Side-chain changes in a nanobody against a DUF6984 family protein

The target, a DUF6984 family protein from Acetobacteraceae: MRIINNYELYFCKILYSAIPMSMDVSGNQFVWVVNQEMGSIRADYCTIYSPVHAVSTCETKDIDETPVVITLLLTKKNKFGELDFWKVNDEPIKNFFYLMENVEGSKNR

The starting binder, a nanobody: QLQLVESGGGLVQAGGSMRLSCAASGSIVDDRMGWHRQAPGKQRELVAAILFEYTGYDDSVKGRFTISRDNTKNTVYLQMNSLKVEDTAVYYCARLPMSDINGLYWGQGTQVTVSS

Structure prediction before any mutation:
Amino acid sequence: MRIINNYELYFCKILYSAIPMSMDVSGNQFVWVVNQEMGSIRADYCTIYSPVHAVSTCETKDIDETPVVITLLLTKKNKFGELDFWKVNDEPIKNFFYLMENVEGSKNR
Amino acid sequence: QLQLVESGGGLVQAGGSMRLSCAASGSIVDDRMGWHRQAPGKQRELVAAILFEYTGYDDSVKGRFTISRDNTKNTVYLQMNSLKVEDTAVYYCARLPMSDINGLYWGQGTQVTVSS
Repeated sequence: MRIINNYELYFCKILYSAIPMSMDVSGNQFVWVVNQEMGSIRADYCTIYSPVHAVSTCETKDIDETPVVITLLLTKKNKFGELDFWKVNDEPIKNFFYLMENVEGSKNR
Repeated sequence: QLQLVESGGGLVQAGGSMRLSCAASGSIVDDRMGWHRQAPGKQRELVAAILFEYTGYDDSVKGRFTISRDNTKNTVYLQMNSLKVEDTAVYYCARLPMSDINGLYWGQGTQVTVSS
């Protein structure tokens, strides 16, 4: 368990901009890393059984030009739940800082 | 218990086409869904995956295979065109909820055999 980092907050800001809810995650948020290869995180108050639902997505790409889809998921009470990273070829993300370079606009889900 | 049921496999001649279906026992609208395949003596490998409108393909099938989904039927499809002998494998449907913590769900597989 660790504090959320700056690139995770950067993507949260982008993804919350597509939905009418206020961003309730800040630099003080504790998180669990739930996928080491992709770097997906959950809020510390979520367990593996806590239900979450997708609310927005954006697309970027890894340094090898493979698309990466980033999804914001909220809890049933619409609090920050999960930030999911998916490289579409299922391979590990090579450079997390590079993901910020080519972000396409977020979509409400 | 989630269930995935594949159908549509069989014998087809090279250059032919085939469509696989994967029916899920519950809603898949928020799920990453995919097809994997395992040829004799090889590791199971990704073929195609879909999350919302986003798709990814293995390089060996790009331009020939198309993954799609029908959320009202909880079904994922794999349209396979211009089939090659090298496409011969058992094809498995997979469902991964957005959280990896809950693990992968696999179907039992459907055999695809491409003859020359």

The site lies mostly on the target's strands, with some neighboring loops. The binder's Arg32, Ala49 and Leu51 gather around target Trp86, CDR2 reaches target Thr57, Lys107 and Arg109, and CDR3 covers target Val34, Ile48, Thr71 and Leu73. Numbering is sequential along each chain, and residues belong to the binder unless marked as the target's.

All structures and outcomes here are computed, with no experiment behind them. Each design is made from, and compared with, the best so far, called the parent sequence.

1. What happens when Arg32Val is paired with Ile101Met? Arg32, in CDR1, forms a salt bridge with target Asp84 and lies against target Trp86, while Ile101, in CDR3, meets target Val34 and Ile48. The pair is predicted to be strongly deleterious, and no reliable complex emerges. Valine cannot keep the salt bridge, though either change could be responsible.

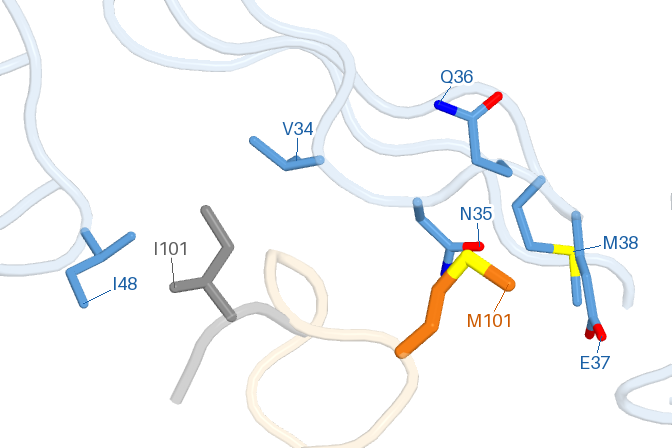
Ile101Met is overlaid on the parent's pose, with the old side chain gray, the new one orange, and target residues, including Val34 and Ile48, blue. The close-ups each come from a single predicted structure, whose polar contacts are dashed; the text goes by what most predictions agree on, which may be fewer bonds.

2. How does CDR1 respond to Asp30Glu with Arg32Tyr? Asp30 only grazes target His53 and Ala54, whereas Arg32 engages target Asp84 and Trp86. The result is computed to be highly unfavorable, leaving the binder's placement uncertain. Since Asp30Glu preserves a peripheral charge, losing arginine seems the likelier cause.

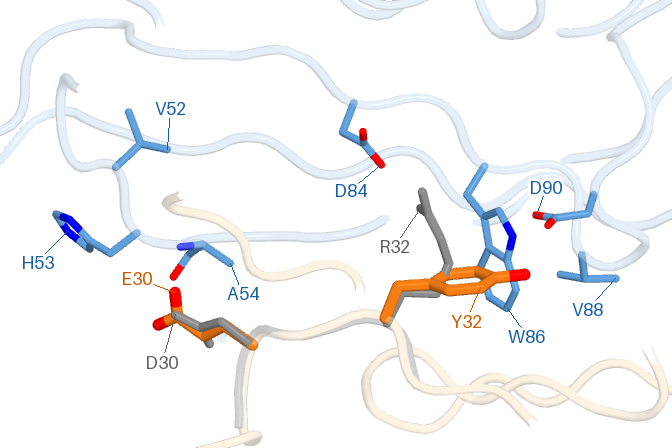
Arg32Tyr and Asp30Glu are overlaid near target His53, Ala54, Asp84 and Trp86.

3. What about Arg32Phe together with Phe52Tyr? Arg32 pairs with target Asp84, and Phe52, in CDR2, rests on target Ala54, Thr57 and Arg109. This design is predicted to be severely deleterious and yields no trustworthy pose. Phenylalanine offers aspartate no countercharge, but this comparison cannot separate the two changes.

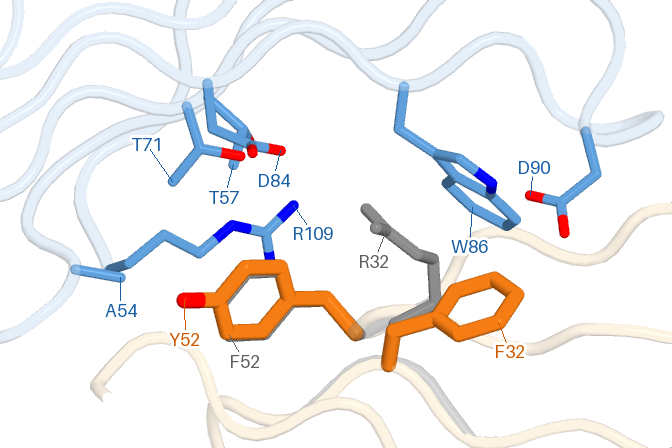
Arg32Phe and Phe52Tyr are overlaid near target Thr57, Asp84, Trp86 and Arg109.

4. What do Met98Asn and Asn102Phe do in CDR3? Met98 lies on target Thr71 and Leu73, and Asn102 brushes target Ile48. Together they are predicted to be neutral, so the parent sequence stays. Asn98 hydrogen-bonds to target Glu82, and Phe102 covers target Ile48 and Tyr49. Asp100 gains hydrogen bonds to the backbone of target Val34 and Gln36, while Ile101 leaves target Val34. Gains and losses plausibly cancel.

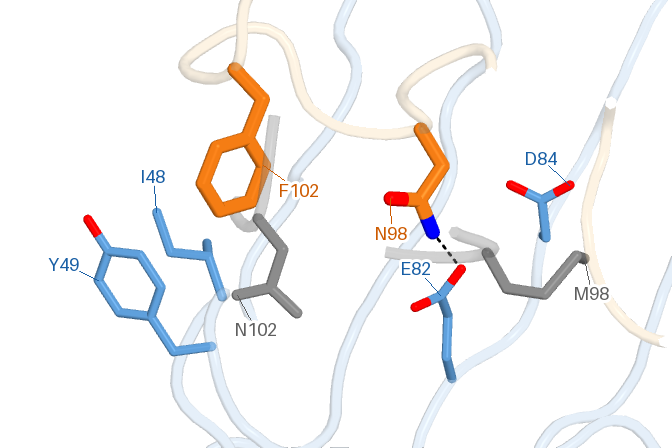
Met98Asn and Asn102Phe appear in the new pose beside target Ile48, Tyr49 and Glu82.

5. What follows from Arg32Gly alone, which removes the side chain facing target Asp84 and Trp86? It is computed to be very unfavorable, with no dependable binding arrangement. This isolates position 32 and suggests that arginine's charge, its packing against tryptophan, or both help anchor the binder.

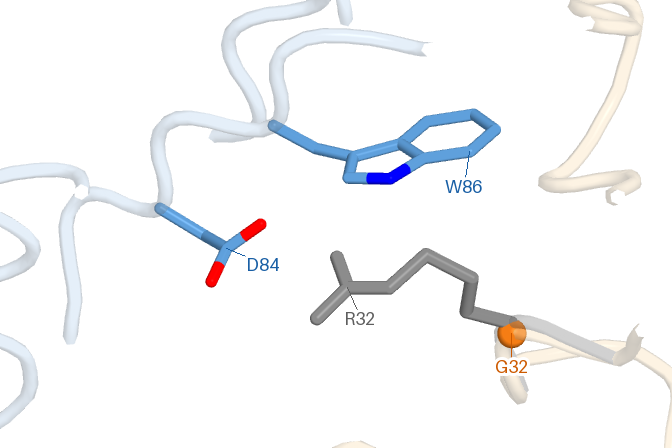
Arg32Gly is overlaid beside target Asp84 and Trp86.

6. How does Gly56Val fare, at a CDR2 position that scarcely reaches target Val88? The change is predicted to be strongly deleterious, and the binder cannot be placed with confidence. So faint a contact does not explain this. Valine may crowd the interface or restrict a backbone shape that glycine allows.

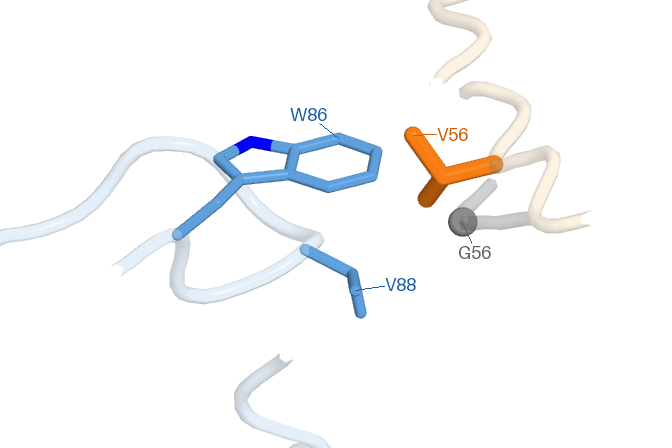
Gly56Val is shown with target Trp86 and Val88.

7. What is the effect of Tyr54Asn in CDR2? Tyr54 hydrogen-bonds to target Thr57 and Arg109 and lies across target Thr57, Glu59 and Val69. Asparagine is computed to be highly unfavorable, giving no credible complex. Although it can form hydrogen bonds, it probably lacks the ring's reach and packing surface.

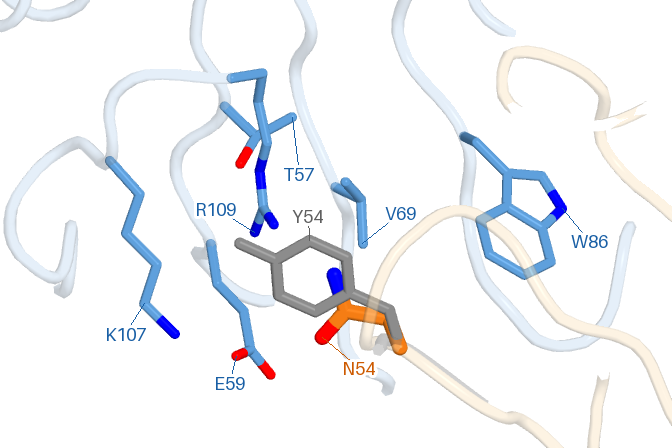
Tyr54Asn is overlaid near target Thr57, Glu59, Val69 and Arg109.

8. And if Tyr54Asn comes with Ser99Arg? Tyr54 covers the patch around target Val69, while Ser99, in CDR3, just reaches target Arg42. The combination is predicted to be severely deleterious, again without a reliable pose. Tyr54Asn did as much alone, so we learn only that Arg99 does not rescue it.

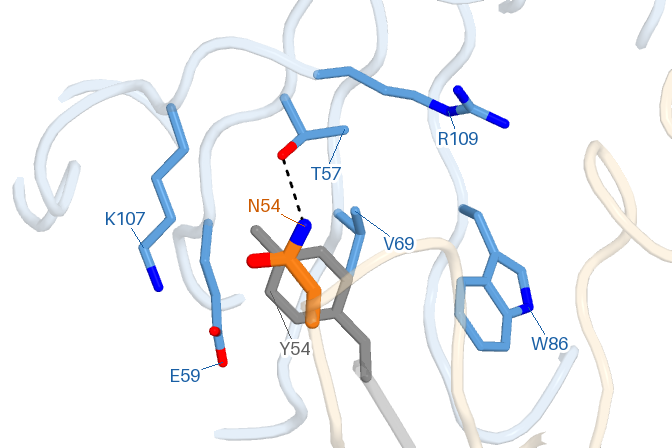
Tyr54Asn is shown among target Thr57, Glu59, Val69 and Arg109.

9. What does Ala49Arg do where a small CDR2 side chain meets target Trp86? It is computed to be very unfavorable, and no convincing complex forms. A space suited to a methyl group probably cannot hold a long, charged side chain, especially with Arg32 on the same tryptophan.

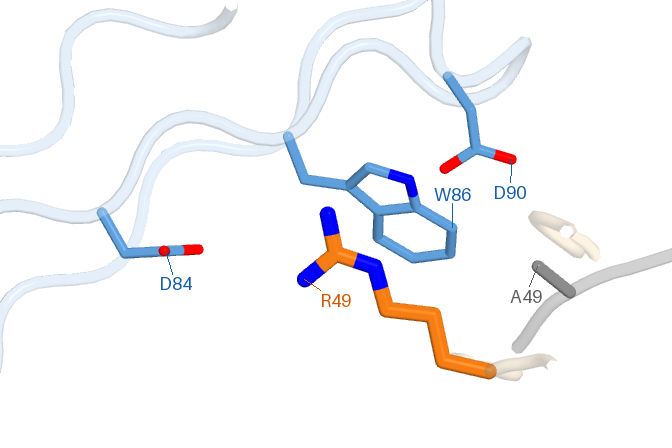
Ala49Arg is shown with target Asp84, Trp86 and Asp90.

10. What comes of Ser99Gly, given serine's glancing contact with target Arg42? The change is predicted to be beneficial, and this design becomes the parent sequence. The backbone of Gly99 now hydrogen-bonds to target Arg42. Glycine's flexibility may let the loop turn its main chain toward that partner.

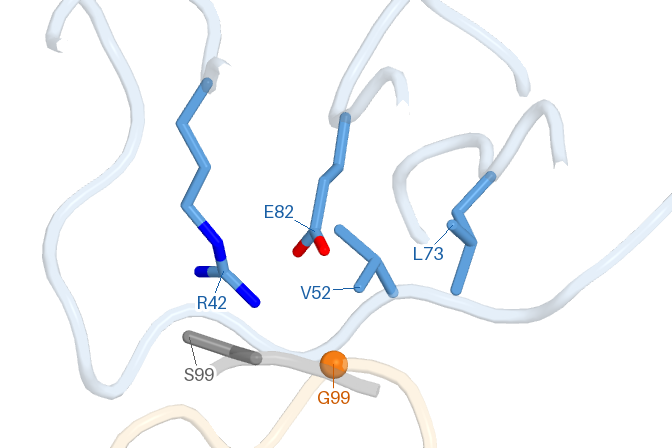
Ser99Gly is shown with target Arg42, Val52, Leu73 and Glu82.

11. How does the new parent sequence take Arg32Tyr alone, opposite target Asp84 and Trp86? The change is computed to be highly unfavorable, with no secure placement. Tyrosine could in principle stack on tryptophan, so the result suggests that a ring cannot substitute for arginine's charge and reach.

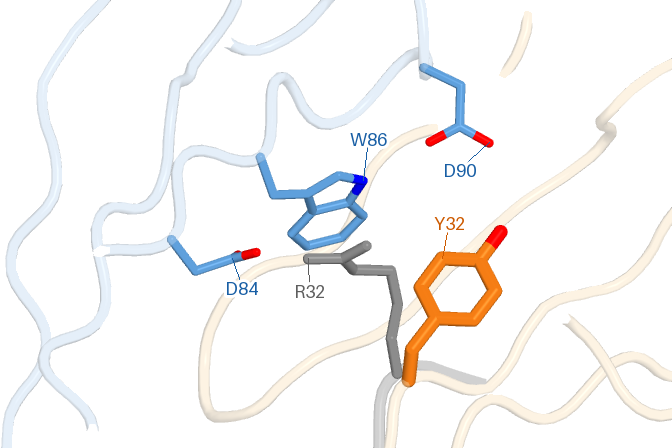
Arg32Tyr is overlaid beside target Asp84, Trp86 and Asp90.

12. Where does Phe52Leu lead? In the parent sequence, Phe52 rests against target Thr57 and Arg109. Leucine is predicted to be strongly deleterious and leaves the pose unresolved. Hydrophobicity alone seems insufficient, perhaps because a flat ring fits against arginine better than a branched chain does.

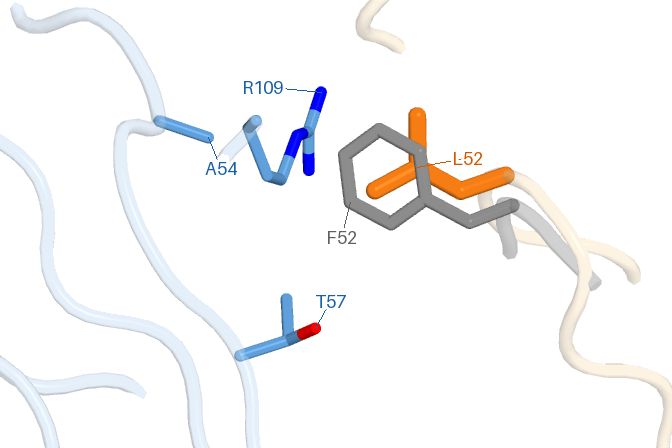
Phe52Leu is shown with target Ala54, Thr57 and Arg109.

13. What if Phe52Ser puts a small polar group where the ring meets target Thr57 and Arg109? This is computed to be very unfavorable, and no trustworthy complex results. As with leucine, the missing aromatic surface is the likely reason.

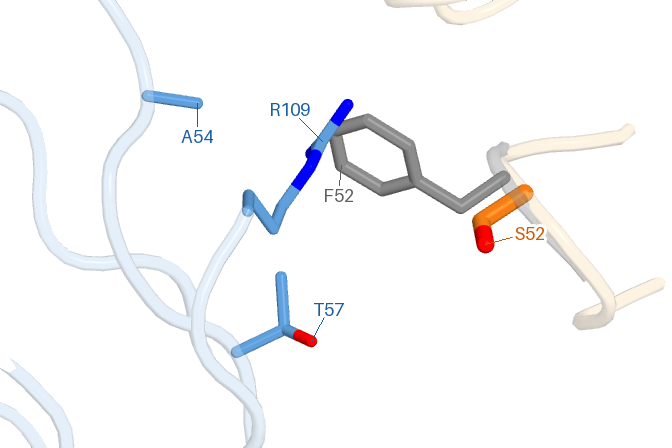
Phe52Ser appears beside target Ala54, Thr57 and Arg109.

14. How do Glu53Ser and Tyr54Phe affect CDR2? Glu53 forms salt bridges with target Lys107 and Arg109, and Tyr54 hydrogen-bonds to target Thr57 and Arg109. The pair is predicted to be severely deleterious. Ser53 finds no lasting partner, while Phe54 stays on target Glu59 and Val69 without the hydrogen bonds. This polar network appears important, though each change's share is unknown.

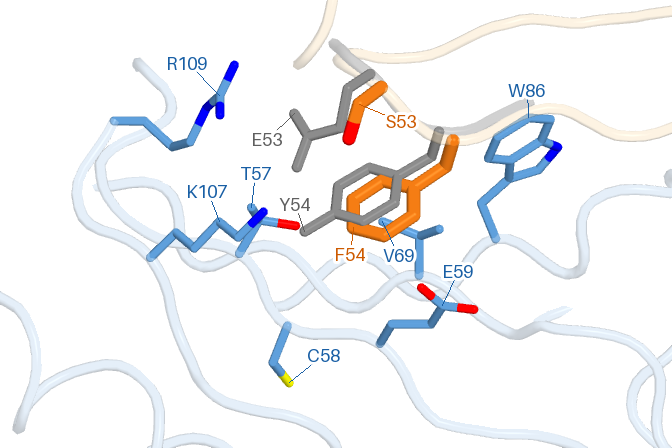
Glu53Ser and Tyr54Phe are shown with target Thr57, Glu59, Lys107 and Arg109.

15. What does Phe52Tyr do by itself, at the ring lying on target Thr57 and Arg109? It is computed to be highly favorable and joins Gly99 in the parent sequence. Tyr52 touches the same residues, so the contacts do not explain the gain. Perhaps the hydroxyl suits these polar surroundings while the ring preserves packing. In hindsight, Arg32Phe probably caused the loss in design 3.

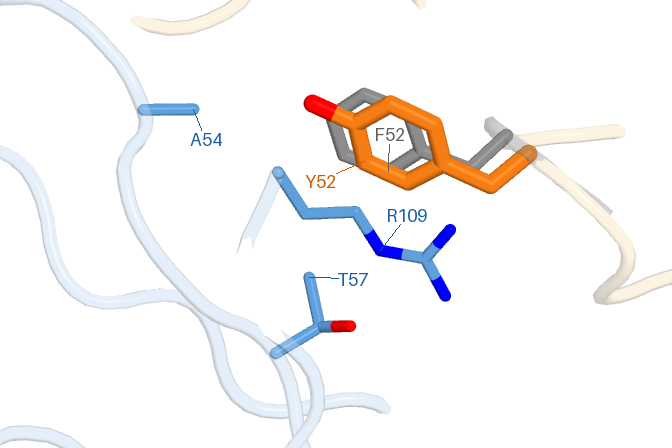
Phe52Tyr is shown with target Ala54, Thr57 and Arg109.

16. What happens with Gly99Tyr, where the backbone hydrogen-bonds to target Arg42? The change is predicted to be strongly deleterious. Tyr99 lies against target Val52, His53 and Leu73 and hydrogen-bonds to the backbone of target Ala54, but the bond to target Arg42 disappears. Leu51 gains target Val69, while framework Leu46 loses target Asp90. The bulky ring may shift the binder at a cost its new contacts cannot repay.

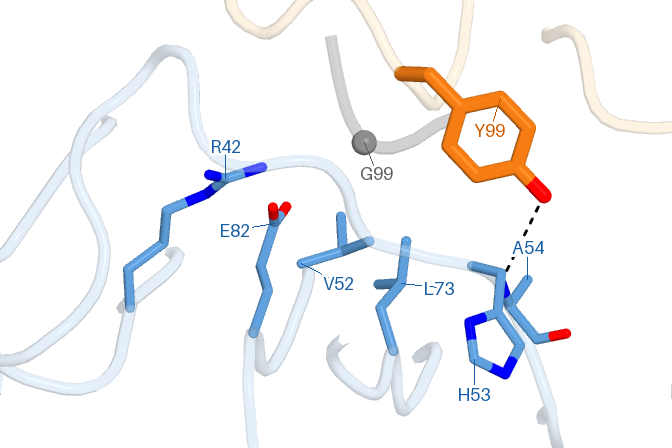
Gly99Tyr is shown among target Arg42, Val52, His53, Ala54 and Leu73.

17. What of Thr55Gly with Gly56His, at CDR2 positions that only skim target Val88? This design is computed to be very unfavorable. Gly55 makes no persistent contact, and His56 settles against target Val88 and Asn89. Together with Gly56Val, this hints that position 56 needs glycine, although losing Thr55 may contribute.

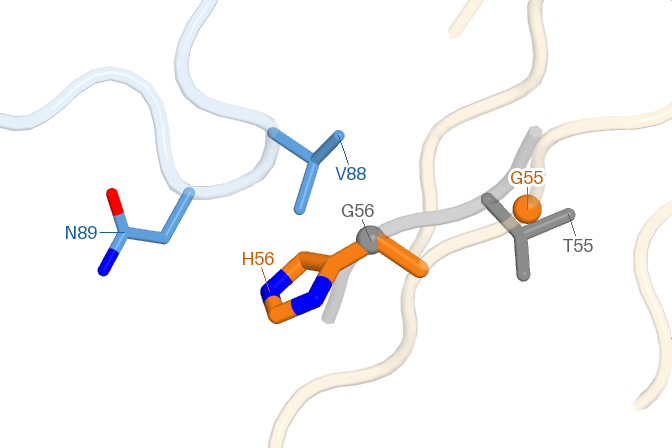
Thr55Gly and Gly56His appear beside target Val88 and Asn89.

18. How does Tyr54Thr fare, replacing the ring that engages target Thr57, Glu59, Val69 and Arg109? Threonine is predicted to be deleterious. It hydrogen-bonds to target Glu59 and still contacts target Val69, but gives up target Thr57 and Arg109. Again Leu51 gains target Val69 and Leu46 loses target Asp90. Like asparagine, threonine seems too short to span the patch.

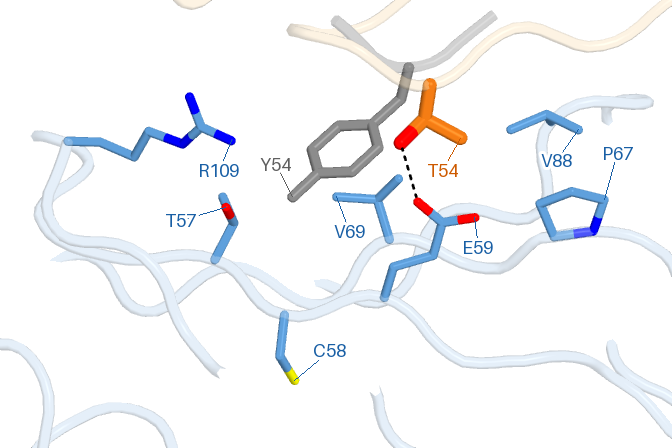
Tyr54Thr is shown with target Thr57, Glu59, Val69 and Arg109.

19. What results from Leu96Arg and Met98Leu in CDR3? Leu96 has no consistent target contact, while Met98 lies on target Thr71, Leu73 and Asp84. The pair is computed to be favorable, and both changes are kept. Arg96 forms a salt bridge with target Asp90, whereas Leu98 only brushes target Ala54, Thr71, Leu73 and Asp84. The new charge pair plausibly outweighs the lighter packing, but neither change is tested alone.

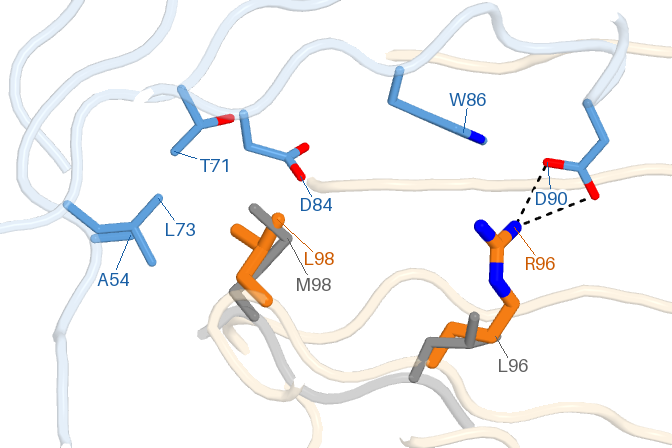
Leu96Arg and Met98Leu are shown with target Thr71, Leu73, Asp84 and Asp90.

The best design overall is design 19: QLQLVESGGGLVQAGGSMRLSCAASGSIVDDRMGWHRQAPGKQRELVAAILYEYTGYDDSVKGRFTISRDNTKNTVYLQMNSLKVEDTAVYYCARRPLGDINGLYWGQGTQVTVSS

It carries Phe52Tyr, Leu96Arg, Met98Leu and Ser99Gly. Together these are predicted to be strongly beneficial relative to the start, and the interface is modelled with confidence.

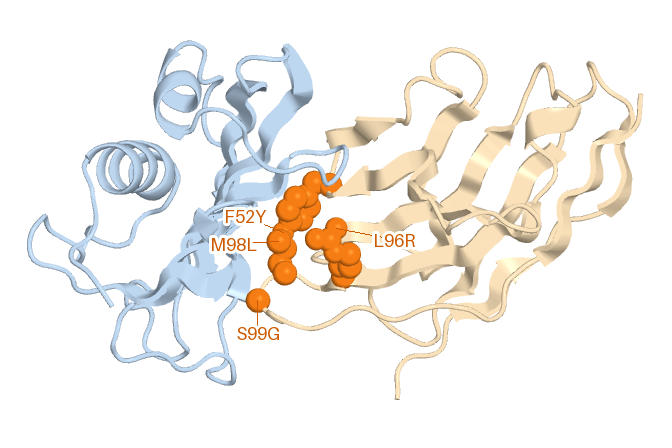
The final complex shows the target in pale blue and the binder in pale orange, with side chains that differ from the start as orange spheres.

What, then, does this target want from a binder? The predictions favor arginine at 32, paired with target Asp84 and lying on target Trp86 alongside a small Ala49 and a nonpolar Leu51. Around target Arg109, they favor an aromatic ring at 52, preferably tyrosine, with glutamate at 53 for salt bridges and tyrosine at 54 for packing and hydrogen bonds. In CDR3, they favor glycine at 99 facing target Arg42 and, in company with Leu98, arginine at 96 facing target Asp90. Position 98 appears comparatively tolerant. They argue against uncharged replacements at 32, removing the rings at 52 or 54, and adding bulk at 49, 56 or 99, even where that bulk makes new contacts.